The site on this target, an SCP2 domain-containing protein from Myxococcia, mixes greasy side chains with charged ones along a mostly helical surface. A binder has to cover the former while giving the latter a partner or access to water.

Target sequence: MADSVDSIEGALDWLPKRFHSVAAADVSAVYLVELAGPGGGAFWLRIDDGRLSVGEGRTPAPDVVLRAAAPDFYGFLAGRENPDLLYMEERIVVEGSLSLALKLRVIFSASASS

Starting binder, a 72-residue minibinder: MSERILRRMERFFERVENMARAMDRRERERLMESVFEMFEHLMEFDYSDEERREMEEEFARFERRFEEIMNQ

Modelled complex:
Amino acid sequence: MADSVDSIEGALDWLPKRFHSVAAADVSAVYLVELAGPGGGAFWLRIDDGRLSVGEGRTPAPDVVLRAAAPDFYGFLAGRENPDLLYMEERIVVEGSLSLALKLRVIFSASASS
Amino acid sequence: MSERILRRMERFFERVENMARAMDRRERERLMESVFEMFEHLMEFDYSDEERREMEEEFARFERRFEEIMNQ
Repeated sequence: MADSVDSIEGALDWLPKRFHSVAAADVSAVYLVELAGPGGGAFWLRIDDGRLSVGEGRTPAPDVVLRAAAPDFYGFLAGRENPDLLYMEERIVVEGSLSLALKLRVIFSASASS
Repeated sequence: MSERILRRMERFFERVENMARAMDRRERERLMESVFEMFEHLMEFDYSDEERREMEEEFARFERRFEEIMNQ
């Protein structure tokens, strides 16, 4: 069952617990996530050599920037939203590598059917 | 089939095509691979046979347009 995520602090706690290192084995990238609205803010993820680091705030020179309303992004993390549809509807807006952005679904996926 | 999913696919593919026009060939290839993988994942969800056919036709139209970009 997917837990509720509704804040940056919650997301930073959630992401390391859901990280699938095997799915991330070929990823070496820095993501910047900027979330608007209540529960929003900025945080970053670094994936390198199958390892995840996360932190609050912005980081220079990310390989990809994801921008979304906070509820939409948290819905993706919780498995309430299909991320492919969020990308298609521009509810997640991508700057930089779309390929790296699309990979997040696999790296943090809990279930293909949720 | 919801017209909403097909319309969203069309608009998304248009954005992908526009992004591709500004890329070199290697970047275009990586982009196409990623979009193809996304489409395969999307098709793992339940749809009627008619919906699947329509979505596959829309993707095929996108593929043809993308090939034209690759030849530019």

Every structure and binding effect described here is predicted, not measured. Each trial edits the parent, the best binder so far.

## Trial 1

Problem: The edits are methionine 38 to phenylalanine, glutamate 44 to glutamine and glutamate 63 to arginine. Only Met38, on the binder's second helix, has steady contacts, with target Asp84 and Met88. Does binding go down?

Solution: No, predicted binding stays about level, and the parent is kept. The ring adds target Leu102 without evident benefit.

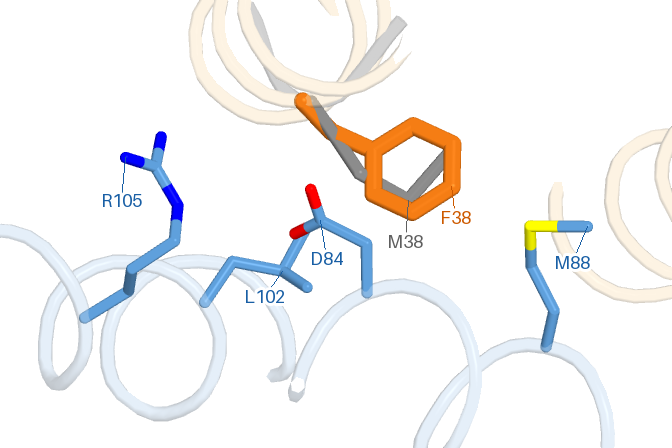
Methionine 38 to phenylalanine near Asp84, Met88 and Leu102, with the old side chain gray, the new orange and target residues blue. Here and below, any dashes link polar atoms that lie close in one sampled model; a bond that most other predictions lack is treated as absent in the text.

## Trial 2

Problem: Arginine 8 to alanine shortens a first-helix residue lying against target Glu89. Would skipping this edit mean missing a better binder?

Solution: Yes, predicted binding improves greatly, and this becomes the parent. Ala8 touches target Met88 and Glu89, while binder Arg4 gains a salt bridge to Glu89. Removing a long, charged side chain beside greasy Met88 probably lets the helices settle closer.

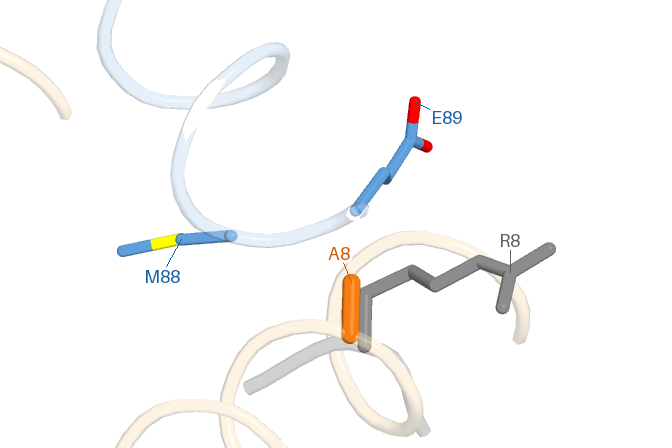
Arginine 8 to alanine near target Met88 and Glu89.

## Trial 3

Problem: Methionine 38 to phenylalanine now comes alone. Met38 rests on target Asp84, Met88 and Leu102. Is this a gain or a loss?

Solution: Seemingly a large loss, with no reliable pose predicted. A rigid ring may not fit where flexible methionine does. Its tolerance in trial 1 suggests that context matters.

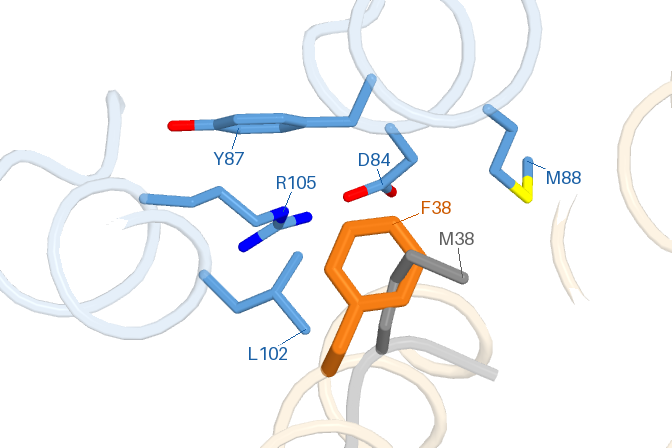
Methionine 38 to phenylalanine near target Asp84, Met88 and Leu102.

## Trial 4

Problem: Phenylalanine 12 to methionine, methionine 38 to phenylalanine and phenylalanine 45 to aspartate come together. Phe12 covers target Tyr87, Met88 and Leu98; Met38 meets Asp84, Met88 and Leu102; Phe45, in a loop, touches Asn82. Is binding affected?

Solution: It seems so: predicted binding weakens. Binder residues 12, 19 and 31 all lose target Leu98, possibly exposing it. Asp45 pairs with target Arg105 but approaches the like charge of Asp84.

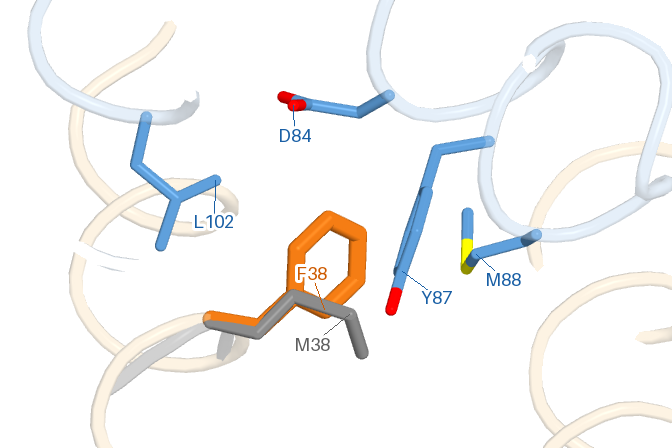
Methionine 38 to phenylalanine near target Asp84, Tyr87, Met88 and Leu102, with the old binder overlaid on the new pose.

## Trial 5

Problem: Arginine 4 to leucine accompanies leucine 42 to phenylalanine. Arg4 pairs with target Glu89 near Arg91, and Leu42 nestles against Asp84, Leu85 and Met88. Is there cause for worry?

Solution: Yes, binding is predicted to worsen sharply. Leu4 loses steady contact, while Phe42 keeps the same neighbours. Crowding by the ring is plausible, though neither edit is isolated.

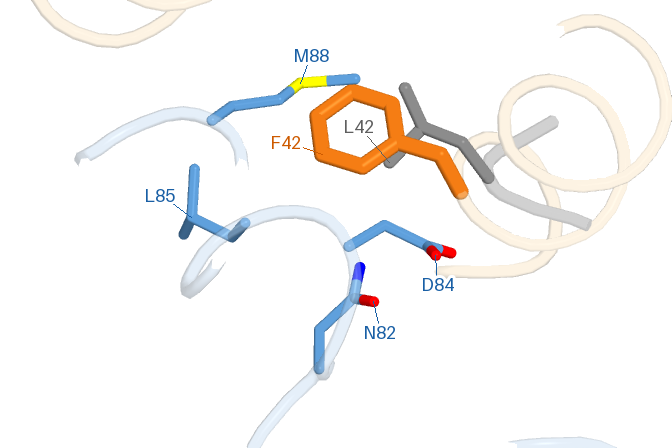
Leucine 42 to phenylalanine near target Asp84, Leu85 and Met88.

## Trial 6

Problem: The edits are arginine 4 to lysine, arginine 15 to tyrosine and methionine 38 to glutamine. Arg4 pairs with target Glu89. Arg15 pairs with Glu90 and hydrogen-bonds to the Tyr87 and Met88 backbone. Met38 lies on Asp84, Met88 and Leu102. Does binding fall?

Solution: Yes, predicted binding falls steeply, leaving no trustworthy pose. Tyrosine cannot reproduce arginine's charged network, and glutamine brings polarity to a greasy patch; either could be responsible.

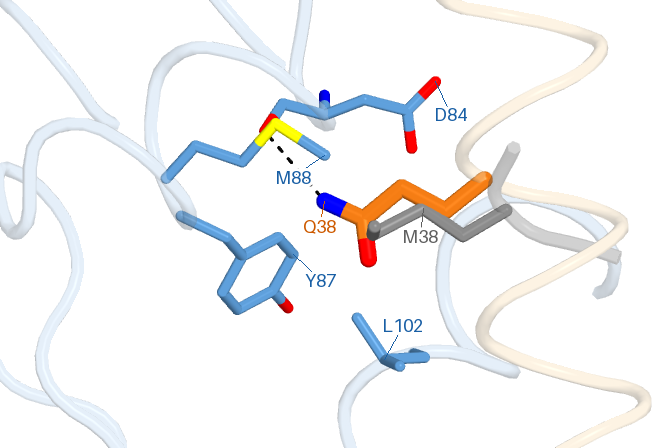
Methionine 38 to glutamine near target Asp84, Met88 and Leu102.

## Trial 7

Problem: This variant takes methionine 9 to isoleucine, methionine 19 to tyrosine and leucine 42 to asparagine. Met9 touches target Met88, Met19 touches Leu98, and Leu42 meets Asp84, Leu85 and Met88. Would dropping it forfeit a better binder?

Solution: No, predicted binding declines. Ile9 and Tyr19 keep their partners. Asn42 hydrogen-bonds to target Asn82 and Asp84 but leaves Leu85 and Met88, perhaps a poor trade for nonpolar packing.

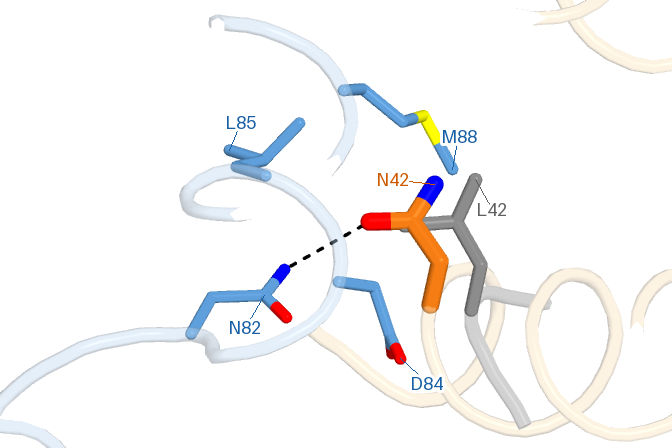
Leucine 42 to asparagine near target Asn82, Asp84, Leu85 and Met88.

## Trial 8

Problem: Leucine 31 to tyrosine enlarges a second-helix residue resting on target Leu98. Does binding gain or lose?

Solution: It loses heavily in the prediction. Tyr31 still reaches Leu98, but binder Phe12 and Met19 no longer do, and Met9 leaves target Met88. The ring probably pushes the first helix away.

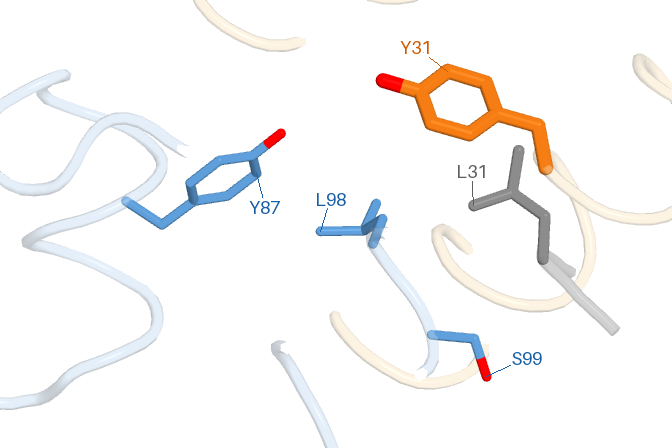
Leucine 31 to tyrosine near target Leu98 and Ser99.

## Trial 9

Problem: Methionine 1 to serine, alanine 20 to glycine and glutamate 54 to alanine change residues with no steady target contact. Do they affect binding?

Solution: They seem to: predicted binding improves, and all three enter the parent. The new residues also stay clear of the target, so contacts do not explain the gain.

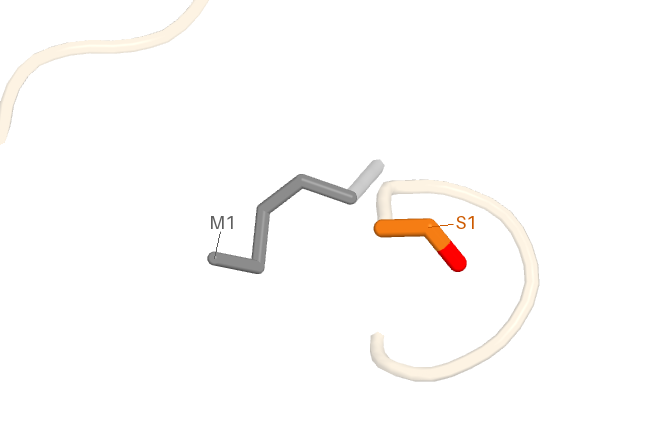
Methionine 1 to serine, with no target residue close enough to draw.

## Trial 10

Problem: The edits are isoleucine 5 to glutamine, serine 34 to threonine and histidine 41 to glutamine. Ile5 touches target Leu85, Ser34 hydrogen-bonds to Ser99, and His41 hydrogen-bonds to Asp84 while lying against Arg105. Should we worry?

Solution: Yes, predicted binding is far worse, with no dependable pose. Lost nonpolar cover, added branching or altered hydrogen-bond geometry could each contribute.

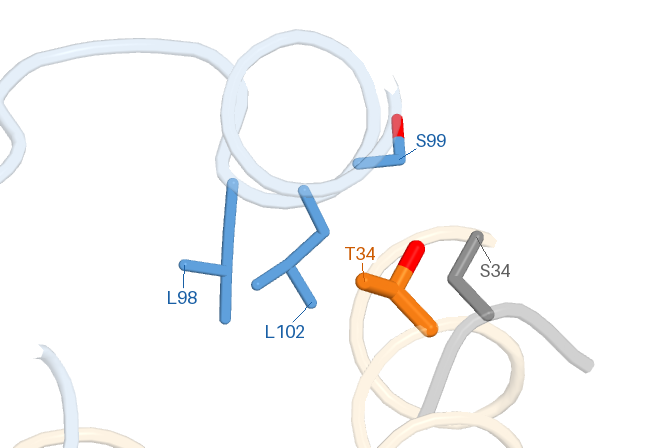
Serine 34 to threonine near target Leu98, Ser99 and Leu102.

## Trial 11

Problem: Serine 34 to aspartate puts a charge on the residue that hydrogen-bonds to target Ser99. Does binding go down?

Solution: Yes, predicted binding drops. Asp34 keeps that bond, but binder His41 and Leu42 each lose a contact with target Asp84. A larger, charged group may sit awkwardly here and shift the helix.

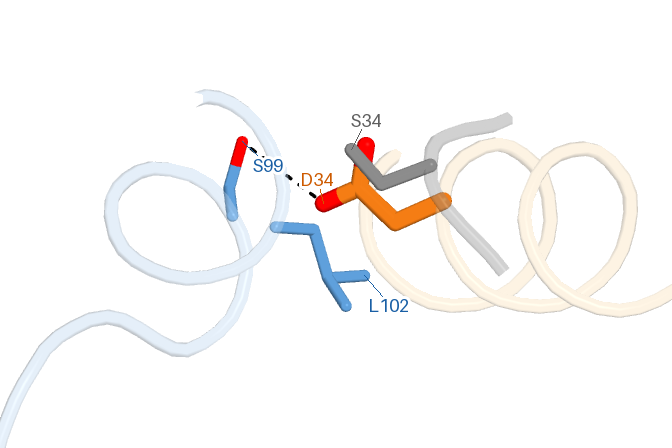
Serine 34 to aspartate near target Ser99 and Leu102.

## Trial 12

Problem: Phenylalanine 12 to tyrosine joins leucine 31 to methionine and glutamate 37 to aspartate. Phe12 spans target Met88 and Leu98, Leu31 meets Leu98, and Glu37 grazes Arg105. Would passing this over sacrifice a better binder?

Solution: No, predicted binding declines greatly. Tyr12 touches target Tyr87 and Met88, but binder residues 12, 19 and 31 all leave Leu98, and Ser34 leaves Ser99. This end of the interface appears to open.

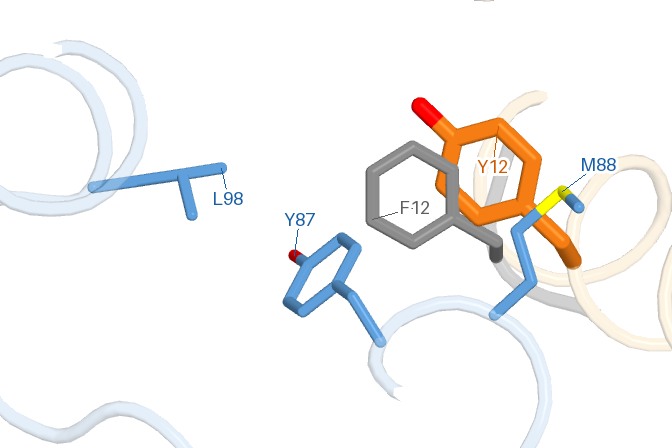
Phenylalanine 12 to tyrosine near target Tyr87, Met88 and Leu98.

## Trial 13

Problem: The edits are alanine 8 to phenylalanine and phenylalanine 12 to isoleucine. Both old residues touch target Met88, and Phe12 also reaches Leu98. Is the exchange a gain or a loss?

Solution: Seemingly a severe loss, with no convincing pose predicted. The ring may crowd position 8, or isoleucine may be too short to span both partners.

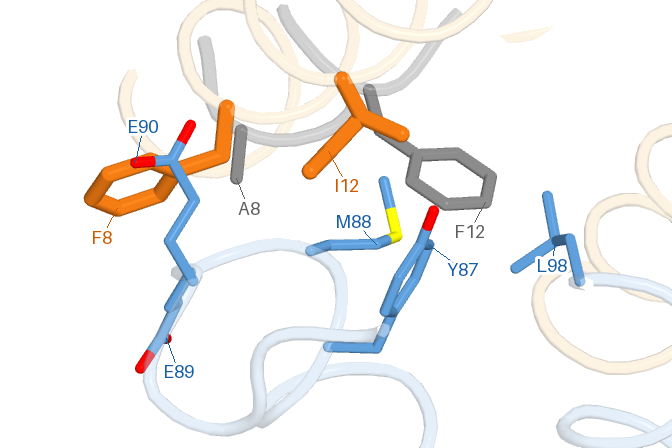
Phenylalanine 12 to isoleucine and alanine 8 to phenylalanine near target Met88, Glu89 and Leu98.

## Trial 14

Problem: Arginine 4 to glutamate comes with phenylalanine 45 to glycine. Arg4 pairs with target Glu89 near Arg91, and Phe45 touches Asn82. Does binding change?

Solution: It doesn't appear to: the prediction is about level, and the parent stays. Neither new residue holds a steady contact, suggesting that these peripheral interactions contribute little.

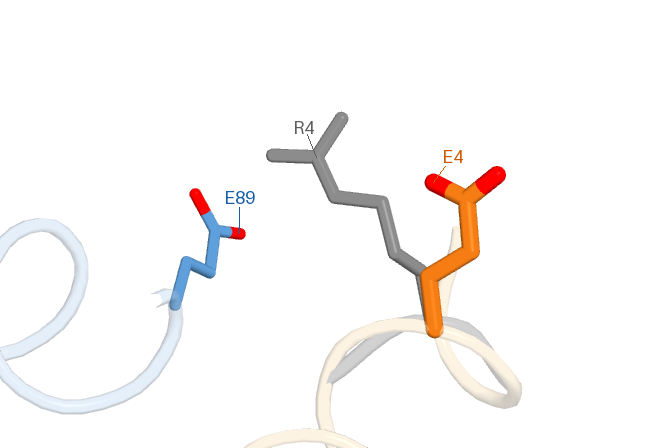
Arginine 4 to glutamate near target Glu89.

## Trial 15

Problem: Alanine 8 to leucine accompanies glutamate 37 to leucine. Ala8 touches target Met88, and Glu37 only brushes Arg105. Is binding at risk?

Solution: No, it is predicted to improve, and both edits join the parent. Leu8 reaches target Met88 and Glu89, Leu37 still just brushes Arg105, and binder Ser34 loses its hydrogen bond to Ser99. Leucine may fill position 8 without arginine's charge, though the edits share the credit.

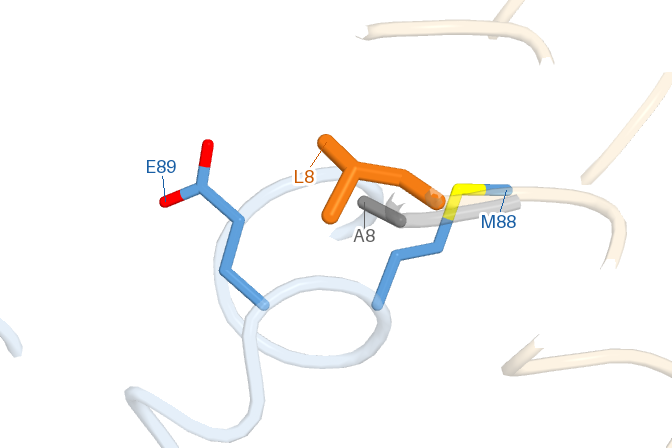
Alanine 8 to leucine near target Met88 and Glu89.

## Trial 16

Problem: The edits are leucine 8 to alanine, methionine 38 to phenylalanine and glutamate 56 to glutamine. Leu8 touches target Met88 and Glu89, Met38 meets Asp84, Met88 and Leu102, and Glu56 has no steady contact. Does binding go down?

Solution: Yes, predicted binding falls far, and the pose shifts. Phe38 adds target Tyr87, but binder Phe12 and Met19 lose Leu98, and Arg15 loses its bond to Tyr87. The ring may be prying the first helix loose.

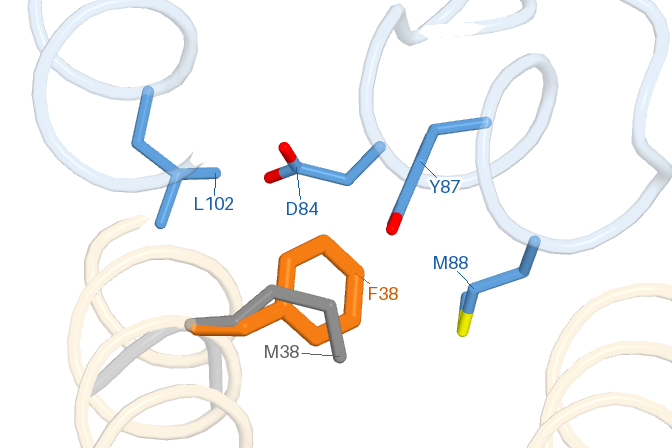
Methionine 38 to phenylalanine near target Asp84, Tyr87, Met88 and Leu102, with the old binder overlaid on the new pose.

## What the target wants

The best design comes from trial 15, with a confidently modelled interface and far better predicted binding than the start. It carries Ser1, Leu8, Gly20, Leu37 and Ala54.

Final binder: SSERILRLMERFFERVENMGRAMDRRERERLMESVFLMFEHLMEFDYSDEERRAMEEEFARFERRFEEIMNQ

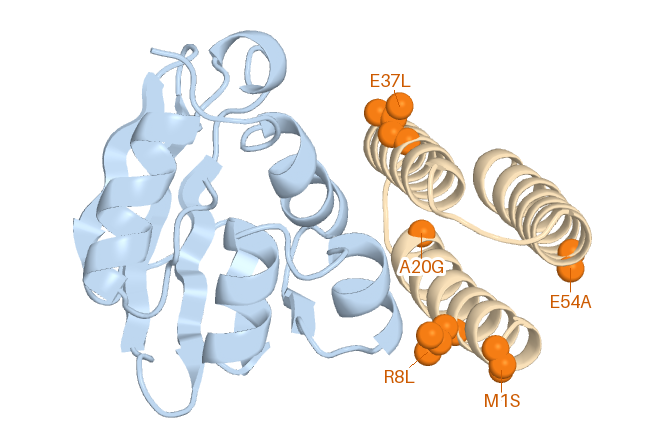
The final complex, with the target pale blue, the binder pale orange and side chains changed from the start as orange spheres.

The predictions favor nonpolar cover for two target residues: Met88, surrounded by binder Leu8, Met9, Phe12, Met38 and Leu42, and Leu98, covered by Phe12, Met19 and Leu31. Several weaker variants lose their hold on Leu98. Position 8 does best uncharged and aliphatic, position 12 as phenylalanine, and position 34 as a small, neutral serine.

At the polar rim, the favored design keeps binder Arg15 on target Glu90 and the neighbouring backbone, and His41 on Asp84, although neither is edited alone. Binder Arg4 and Phe45 look dispensable.

The predictions argue against rings at binder positions 31 and 38 and against aspartate at 34. More tentatively, since those edits come in groups, they disfavor rings at 8 and 42 and polar side chains at 38 and 42.